The target was a STAS/SEC14 domain-containing protein from Flavobacteriaceae, and the binder was a minibinder of 64 residues.

Target sequence: MLHKIDVGDNKVVGFRWEGKYDEKGVKQSFVQFLPELQARPEMNLYLEVGSLTEVEAKAIWEEVRFDIKNLQQIVKKIEKVALVTDMKWMRTMAETSATLFPGIDLKAFSFKETDAARGFVTD

Starting binder sequence: MILFIFLLARYLLKNDPKEVYKKFRKAVKEGLEENNEEVTDEITDEMFKKLVKFVEKVAEKMKQ

Structure prediction before any mutation:
């Protein structure tokens, strides 16, 4: 489930995902994220991802549908993303993702590096 | 949000790409239709080709 966190900068929107990745959690994350996206002309995203204890395949398709619906605003408004996770596979994918998101500067960090991650999105 | 791309890539590594494409195409079409945008197979094919290239790069890095 997605929870909003305060990063201490008005241009940075912070979230933490905790628990399993399921349809309920994805729908709840849209309720949390969409108002923040719509309230700003530009933003940076700070996203902490804890352990994913379970990933429901149907939830992936729900998020694809939502993100495609909002793609123009996401690509237009989001400039930097800090992804904080101890899951090495997710950091490796994030570090490889630059060509998928040419307008977004995405960097991955471990939970030991949260100060650097906060610095990246407040810069 | 950005989590879907990483989870989708992992799912594609473990499942039949033809079946993944069918579900991906359906989800993309639904998102475009909700935004009143025209849906074409060319758009969805391009998105999926980029995803497959991404997955191939990730698979190569994970061998190292």
């Amino acid at each position: 489930m997605l929870h909003k966190i305060d990063v201490g900068d008005n241009k940075v929107v912070g979230f933490r995902w905790e628990g399993k990745y399921d349809e309920k959690g994805v729908k709840q994350s849209f309720v949390q994220f969409l108002p923040e996206l719509q309230a700003r002309p530009e933003m940076n995203l700070y996203l902490e991802v804890g352990s994913l204890t379970e990933v429901e395949a149907k939830a992936i398709w729900e998020e694809v549908r939502f993100d495609i619906k909002n793609l123009q605003q996401i690509v237009k408004k989001i400039e930097k993303v800090a992804l904080v996770t101890d899951m090495k596979w997710m950091r490796t994918m994030a570090e490889t993702s630059a060509t998928l998101f040419p307008g977004i500067d995405l960097k991955a960090f471990s939970f030991k590096e949260t100060d650097a991650a906060r610095g990246f999105v407040t810069d | 949000m950005i989590l879907f791309i990483f989870l989708l890539a992992r799912y594609l590594l473990k499942n039949d790409p033809k079946e993944v494409y069918k579900k991906f195409r359906k989800a993309v079409k639904e998102g475009l239709e909700e935004n009143n945008e025209e849906v074409t197979d060319e758009i969805t094919d391009e998105m999926f080709k980029k995803l497959v290239k991404f997955v191939e790069k990730v698979a190569e890095k994970m061998k190292q």

Everything reported here was computed rather than measured: a structure prediction model supplied both the complexes and the interface score by which each variant was judged, and no assay was involved.

Should V28I be made in the starting design, recognition of the target was predicted to deteriorate. Val28 lay in the second binder helix, against target Ile68. The isoleucine kept that contact and added target Val64, but elsewhere binder Ile5 lost Leu100, Leu7 lost Trp89 and Met47 lost Ile68. The extra bulk may have cost more in the surrounding fit than it gained locally. Val28 was retained.

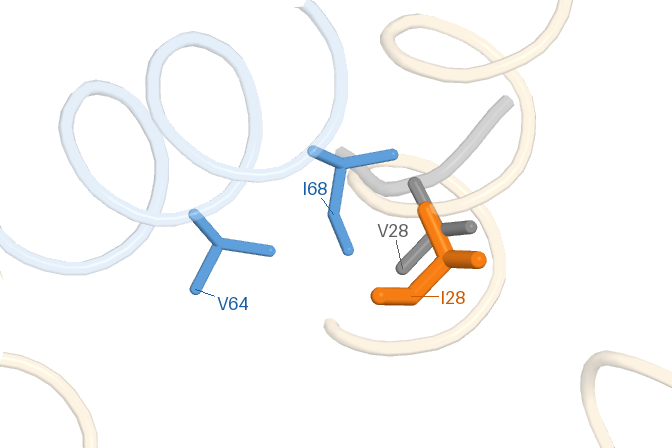
V28I in the second binder helix, with target residues Val64 and Ile68; the old side chain is gray, the new one orange and the target's residues blue. In every panel, a dashed line is a polar contact in that particular model; the text counts only contacts that most of the models share.

M1E was also tested on the starting design, and its predicted affinity class was compromised. Met1, in the loop at the binder's N-terminus, had rested against target Phe33 and Leu45 while its backbone hydrogen-bonded to Glu63. The glutamate kept Phe33 but lost Leu45. Its backbone bonded to both Glu63 and Asp67, yet its side chain brought a negative charge close to that of Glu63. Repulsion between the two, along with the loss of a nonpolar side chain, probably accounts for the result. Met1 stayed.

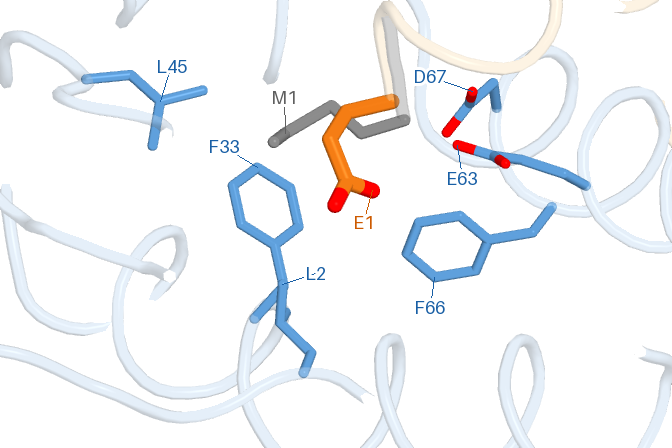
M1E at the binder's N-terminus, with target residues Leu2, Phe33, Leu45, Glu63, Phe66 and Asp67.

I2W was evaluated for its effect on binding to the target, and the predicted call was neutral. Ile2, at the start of the first binder helix, had touched target Val81 and Leu106. The much larger tryptophan kept both and reached Leu45, Ile74, Ile78, Phe101 and Ile104 as well. Why so many added nonpolar contacts brought no predicted gain is not evident from the contacts themselves. The mutation was not carried forward.

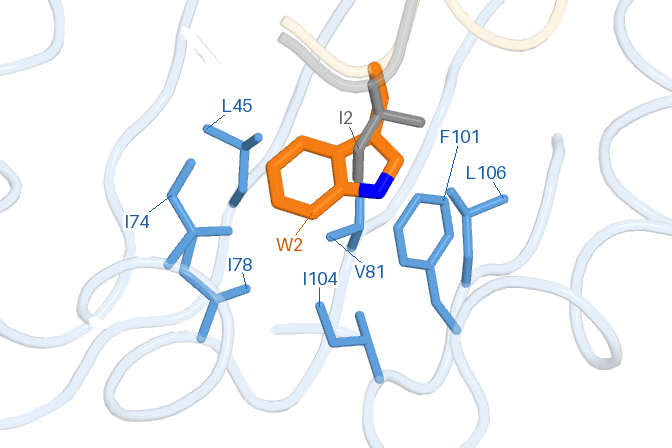
I2W at the start of the first binder helix, with target residues Leu45, Ile74, Ile78, Val81, Phe101, Ile104 and Leu106.

The next change modeled was F54Y, and it appeared to leave predicted binding to the target unaffected. Phe54, in the third binder helix, sat among target Met93, Thr96, Ser97 and Leu100. Tyrosine held all four and its side chain formed a hydrogen bond to the backbone of Met93, while binder Lys61 lost its hydrogen bond to Thr96. One polar contact was thus exchanged for another, which may be why the prediction hardly moved. Phe54 remained in the running best.

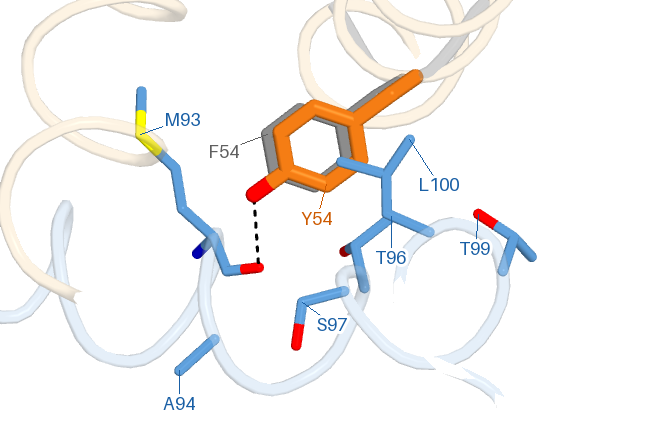
F54Y in the third binder helix, with target residues Met93, Ala94, Thr96, Ser97, Thr99 and Leu100.

Against the target, the K50N variant was predicted to perform on par with the running best. Lys50, also in the third helix, only grazed target Leu100, and asparagine did the same. A side chain with so little contact probably had little influence on the interface, whatever its charge. Lys50 was kept.

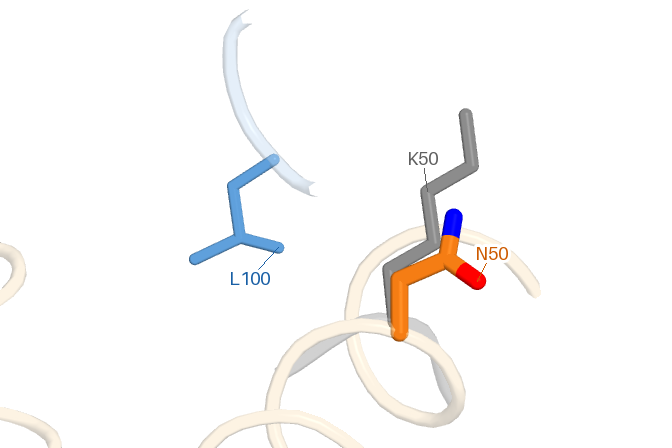
K50N in the third binder helix, with target residue Leu100.

Should R10Y be made, predicted recognition of the target would continue unaltered. Arg10, in the first binder helix, lay against target Trp89. Tyrosine occupied the same place against that tryptophan, although binder Leu7 lost its own contact with it. Both side chains can lie against an aromatic ring, which may explain the tolerance. Arg10 was left in place.

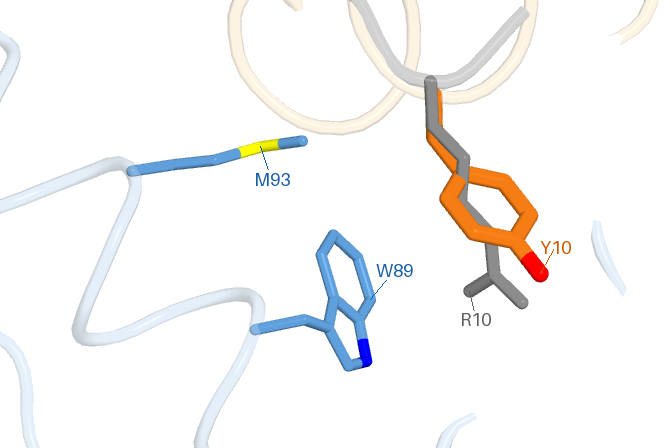
R10Y in the first binder helix, with target residues Trp89 and Met93.

For F4G, the predicted affinity class was improved. Phe4, in the first binder helix, had leaned on target Glu63, Val64 and Asp67. Glycine, having no side chain, made only marginal contact with Tyr21, Ile60 and Glu63. Binder Met1 also lost Phe33 and Leu45, and Leu3 lost Leu47. The contact list therefore does not show where the gain arose; one possibility is that a bulky aromatic ring suited poorly a spot flanked by two acidic residues. F4G was carried forward, and the design containing it became the running best.

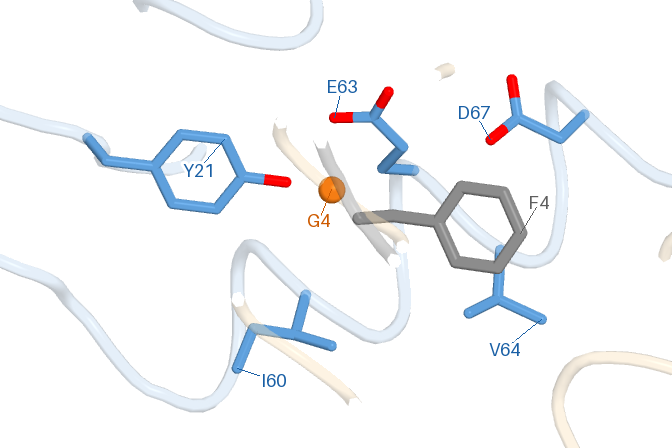
F4G in the first binder helix, with target residues Tyr21, Ile60, Glu63, Val64 and Asp67.

L8Y was evaluated in this new background for its effect on binding to the target, and the predicted call was strongly unfavorable. Leu8, in the middle of the first binder helix, had nestled against target Ile60 and Trp61. With tyrosine there, the model could not settle on a trustworthy placement of the binder, so no contacts could be compared. The larger, more polar side chain may simply not have fitted. Leu8 was retained.

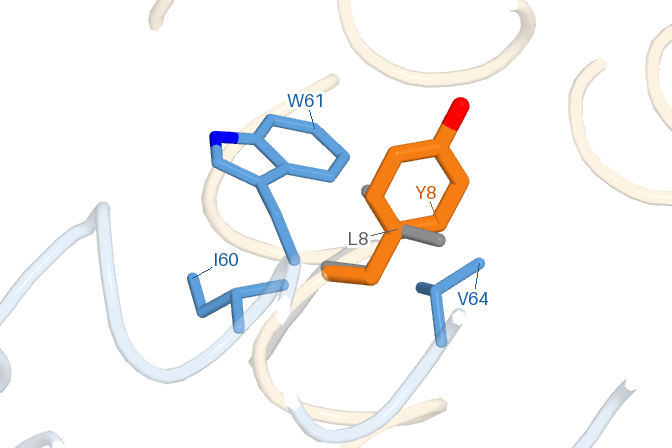
L8Y in the first binder helix, with target residues Ile60, Trp61 and Val64.

What was modeled next was F6K, and it appeared to impair predicted binding to the target. Phe6 of the first binder helix was surrounded by target Leu83, Met90, Met93 and Ala94. Lysine kept all of these but Met90. Some contacts appeared elsewhere, including a backbone hydrogen bond from binder Ile2 to Glu63, but they did not rescue the prediction. A positive charge among nonpolar side chains was probably poorly accommodated. Phe6 stayed.

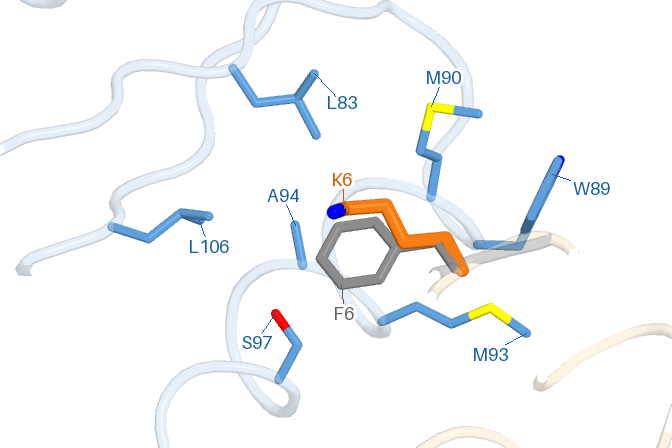
F6K in the first binder helix, with target residues Leu83, Trp89, Met90, Met93, Ala94, Ser97 and Leu106.

Against the target, the N35G variant was predicted to perform better than the running best. Asn35, in the second binder helix, had used its side chain to hydrogen-bond to the backbone of target Lys69. Glycine removed that bond and barely met Lys69, and binder Glu34 lost its salt bridge with the same lysine. Meanwhile, binder Phe24 contacted Trp61 and Glu37 hydrogen-bonded to Gln72. These gains may have offset the losses, though the contacts do not settle the matter. N35G joined F4G in the running best.

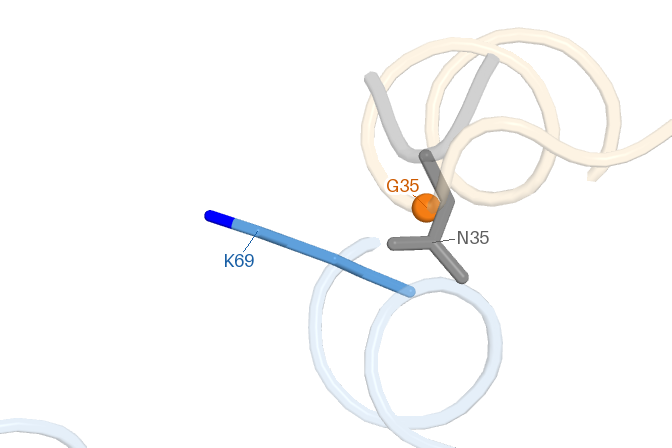
N35G in the second binder helix, with target residue Lys69.

Should F6R be made in that design, recognition of the target was predicted to deteriorate. Phe6 now touched target Leu83, Met93 and Ala94. Arginine kept only Met93 and added a hydrogen bond to Ser97. As with lysine at this position, a charged side chain had replaced a nonpolar one in largely nonpolar surroundings, and the single polar contact probably could not compensate. Phe6 was kept again.

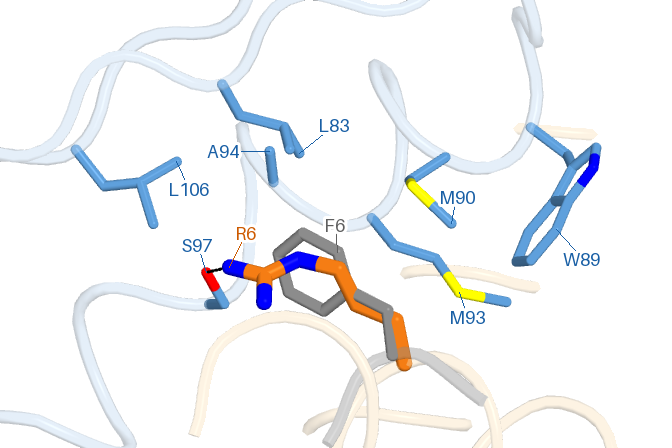
F6R in the first binder helix, with target residues Leu83, Trp89, Met90, Met93, Ala94, Ser97 and Leu106.

L8Y was then repeated in the background carrying F4G and N35G, and its predicted affinity class was severely compromised. This time the interface could be compared: Tyr8 touched the same target residues as Leu8 had, Ile60 and Trp61, while binder Phe24 lost Trp61. The contacts alone do not account for so large a drop, but the added size of tyrosine is a plausible cause. The running best did not change.

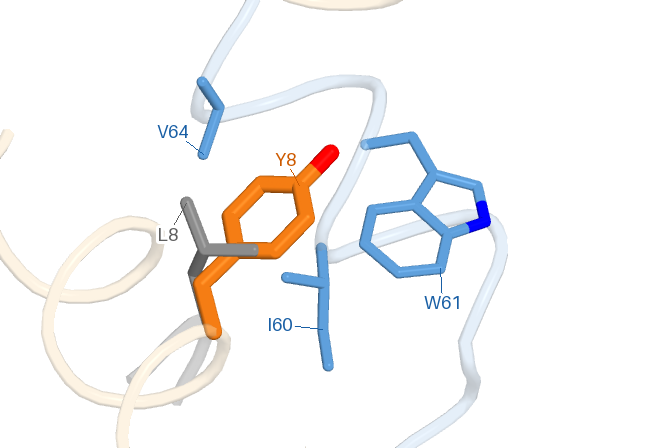
L8Y in the background carrying F4G and N35G, with target residues Ile60, Trp61 and Val64.

K61P was evaluated for its effect on binding to the target, and the predicted call was unfavorable. Lys61, in the third binder helix, had lain along target Thr92 and hydrogen-bonded to Thr96. Proline kept the first contact and lost the bond. Binder Phe6 and Phe54 picked up contacts, with no predicted benefit. Besides lacking a polar side chain, proline tends to disrupt a helix, and either property could be responsible. Lys61 remained.

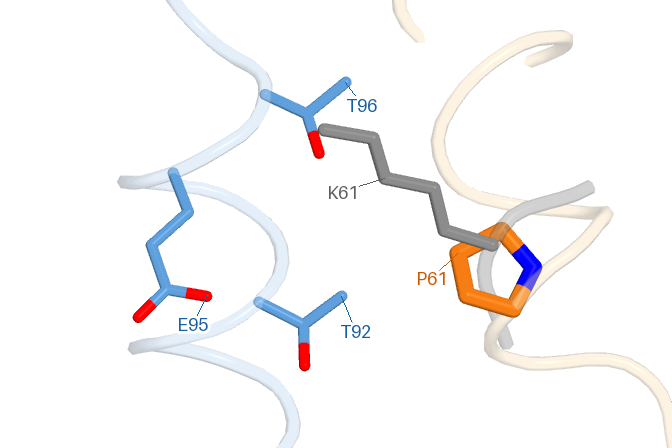
K61P in the third binder helix, with target residues Thr92, Glu95 and Thr96.

The change modeled next was V58R, and it appeared to impair predicted binding to the target. Val58, one turn before Lys61, had rested on target Met93 and Thr96. Arginine kept Met93, exchanged Thr96 for Thr92, and coincided with Lys61 losing its contacts with both threonines. A long, charged side chain probably crowded a place that a compact nonpolar one had filled. Val58 was retained.

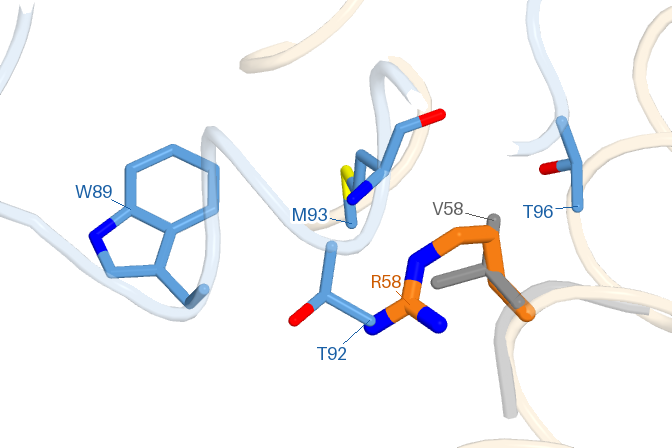
V58R in the third binder helix, with target residues Trp89, Thr92, Met93 and Thr96.

Against the target, the L8A variant was predicted to perform better than the running best. Leu8 had touched target Ile60 and Trp61; alanine kept only Trp61. Elsewhere, the backbone of binder Gly4 hydrogen-bonded to Glu63, and Ala27 met Arg65. The smaller side chain may have allowed a better fit around Trp61. L8A was added to F4G and N35G in the running best.

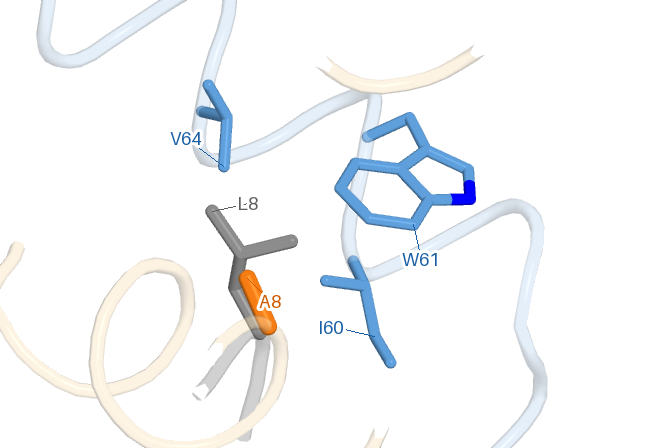
L8A in the first binder helix, with target residues Ile60, Trp61 and Val64.

Should I2P be made in this design, recognition of the target was predicted to improve. Ile2 had by now only target Leu106 as a side-chain contact. Proline gave that up for Leu47, and the backbone hydrogen bond from binder Met1 to Glu63 was lost. The contacts offer no obvious source for the gain, but proline is well tolerated in the first turn of a helix and may have steadied it. I2P was carried forward.

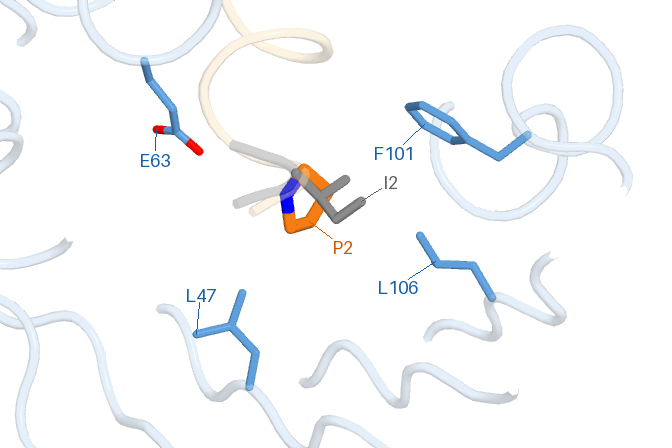
I2P at the start of the first binder helix, with target residues Leu47, Glu63, Phe101 and Leu106.

The overall best design therefore carried F4G + N35G + L8A + I2P, and was predicted to be far better than the starting design.

Final binder sequence: MPLGIFLAARYLLKNDPKEVYKKFRKAVKEGLEEGNEEVTDEITDEMFKKLVKFVEKVAEKMKQ

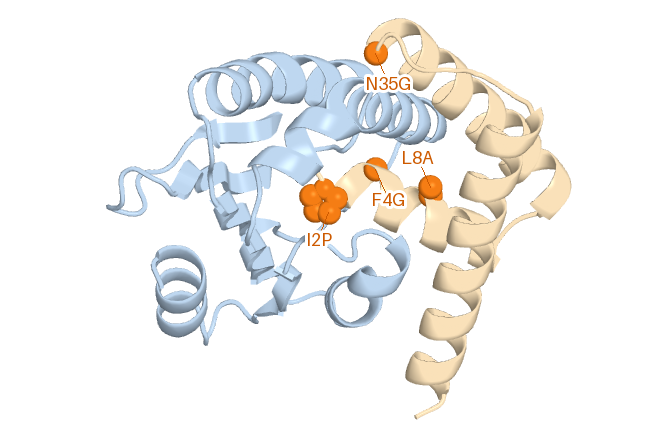
The whole final complex, with the target in pale blue, the binder in pale orange and the side chains that differ from the start as orange spheres.

Taken together, the predictions favored a binder whose first helix presents nonpolar side chains to the target. Position 6 called for phenylalanine against Leu83, Met90 and Met93, since both lysine and arginine were predicted to be worse; other nonpolar residues were not tried there. Position 8, facing Trp61, favored a small side chain: alanine over leucine, and leucine over tyrosine. Glycine was preferred to phenylalanine at position 4, near Glu63, and methionine to glutamate at position 1, where added negative charge is best avoided. At position 2, proline was favored in the later background, whereas tryptophan, tested only in the starting design, gained nothing despite its many contacts.

In the second helix, valine at position 28 was preferred to isoleucine against Ile68, and glycine to asparagine at position 35 near Lys69. Binder Glu30 and Glu34 formed salt bridges with target Arg65 in the final model, which suggests that acidic residues suit that spot, though neither was varied. In the third helix, the predictions favored a compact nonpolar residue at position 58, beside Met93 and Thr96, and lysine rather than proline at position 61, near Thr92 and Thr96. Position 54 accepted either phenylalanine or tyrosine, and positions 10 and 50 tolerated the single substitution tried at each. Across the interface, the number of contacts was a poor guide to the predicted outcome; fit and the placement of charge appeared to matter more.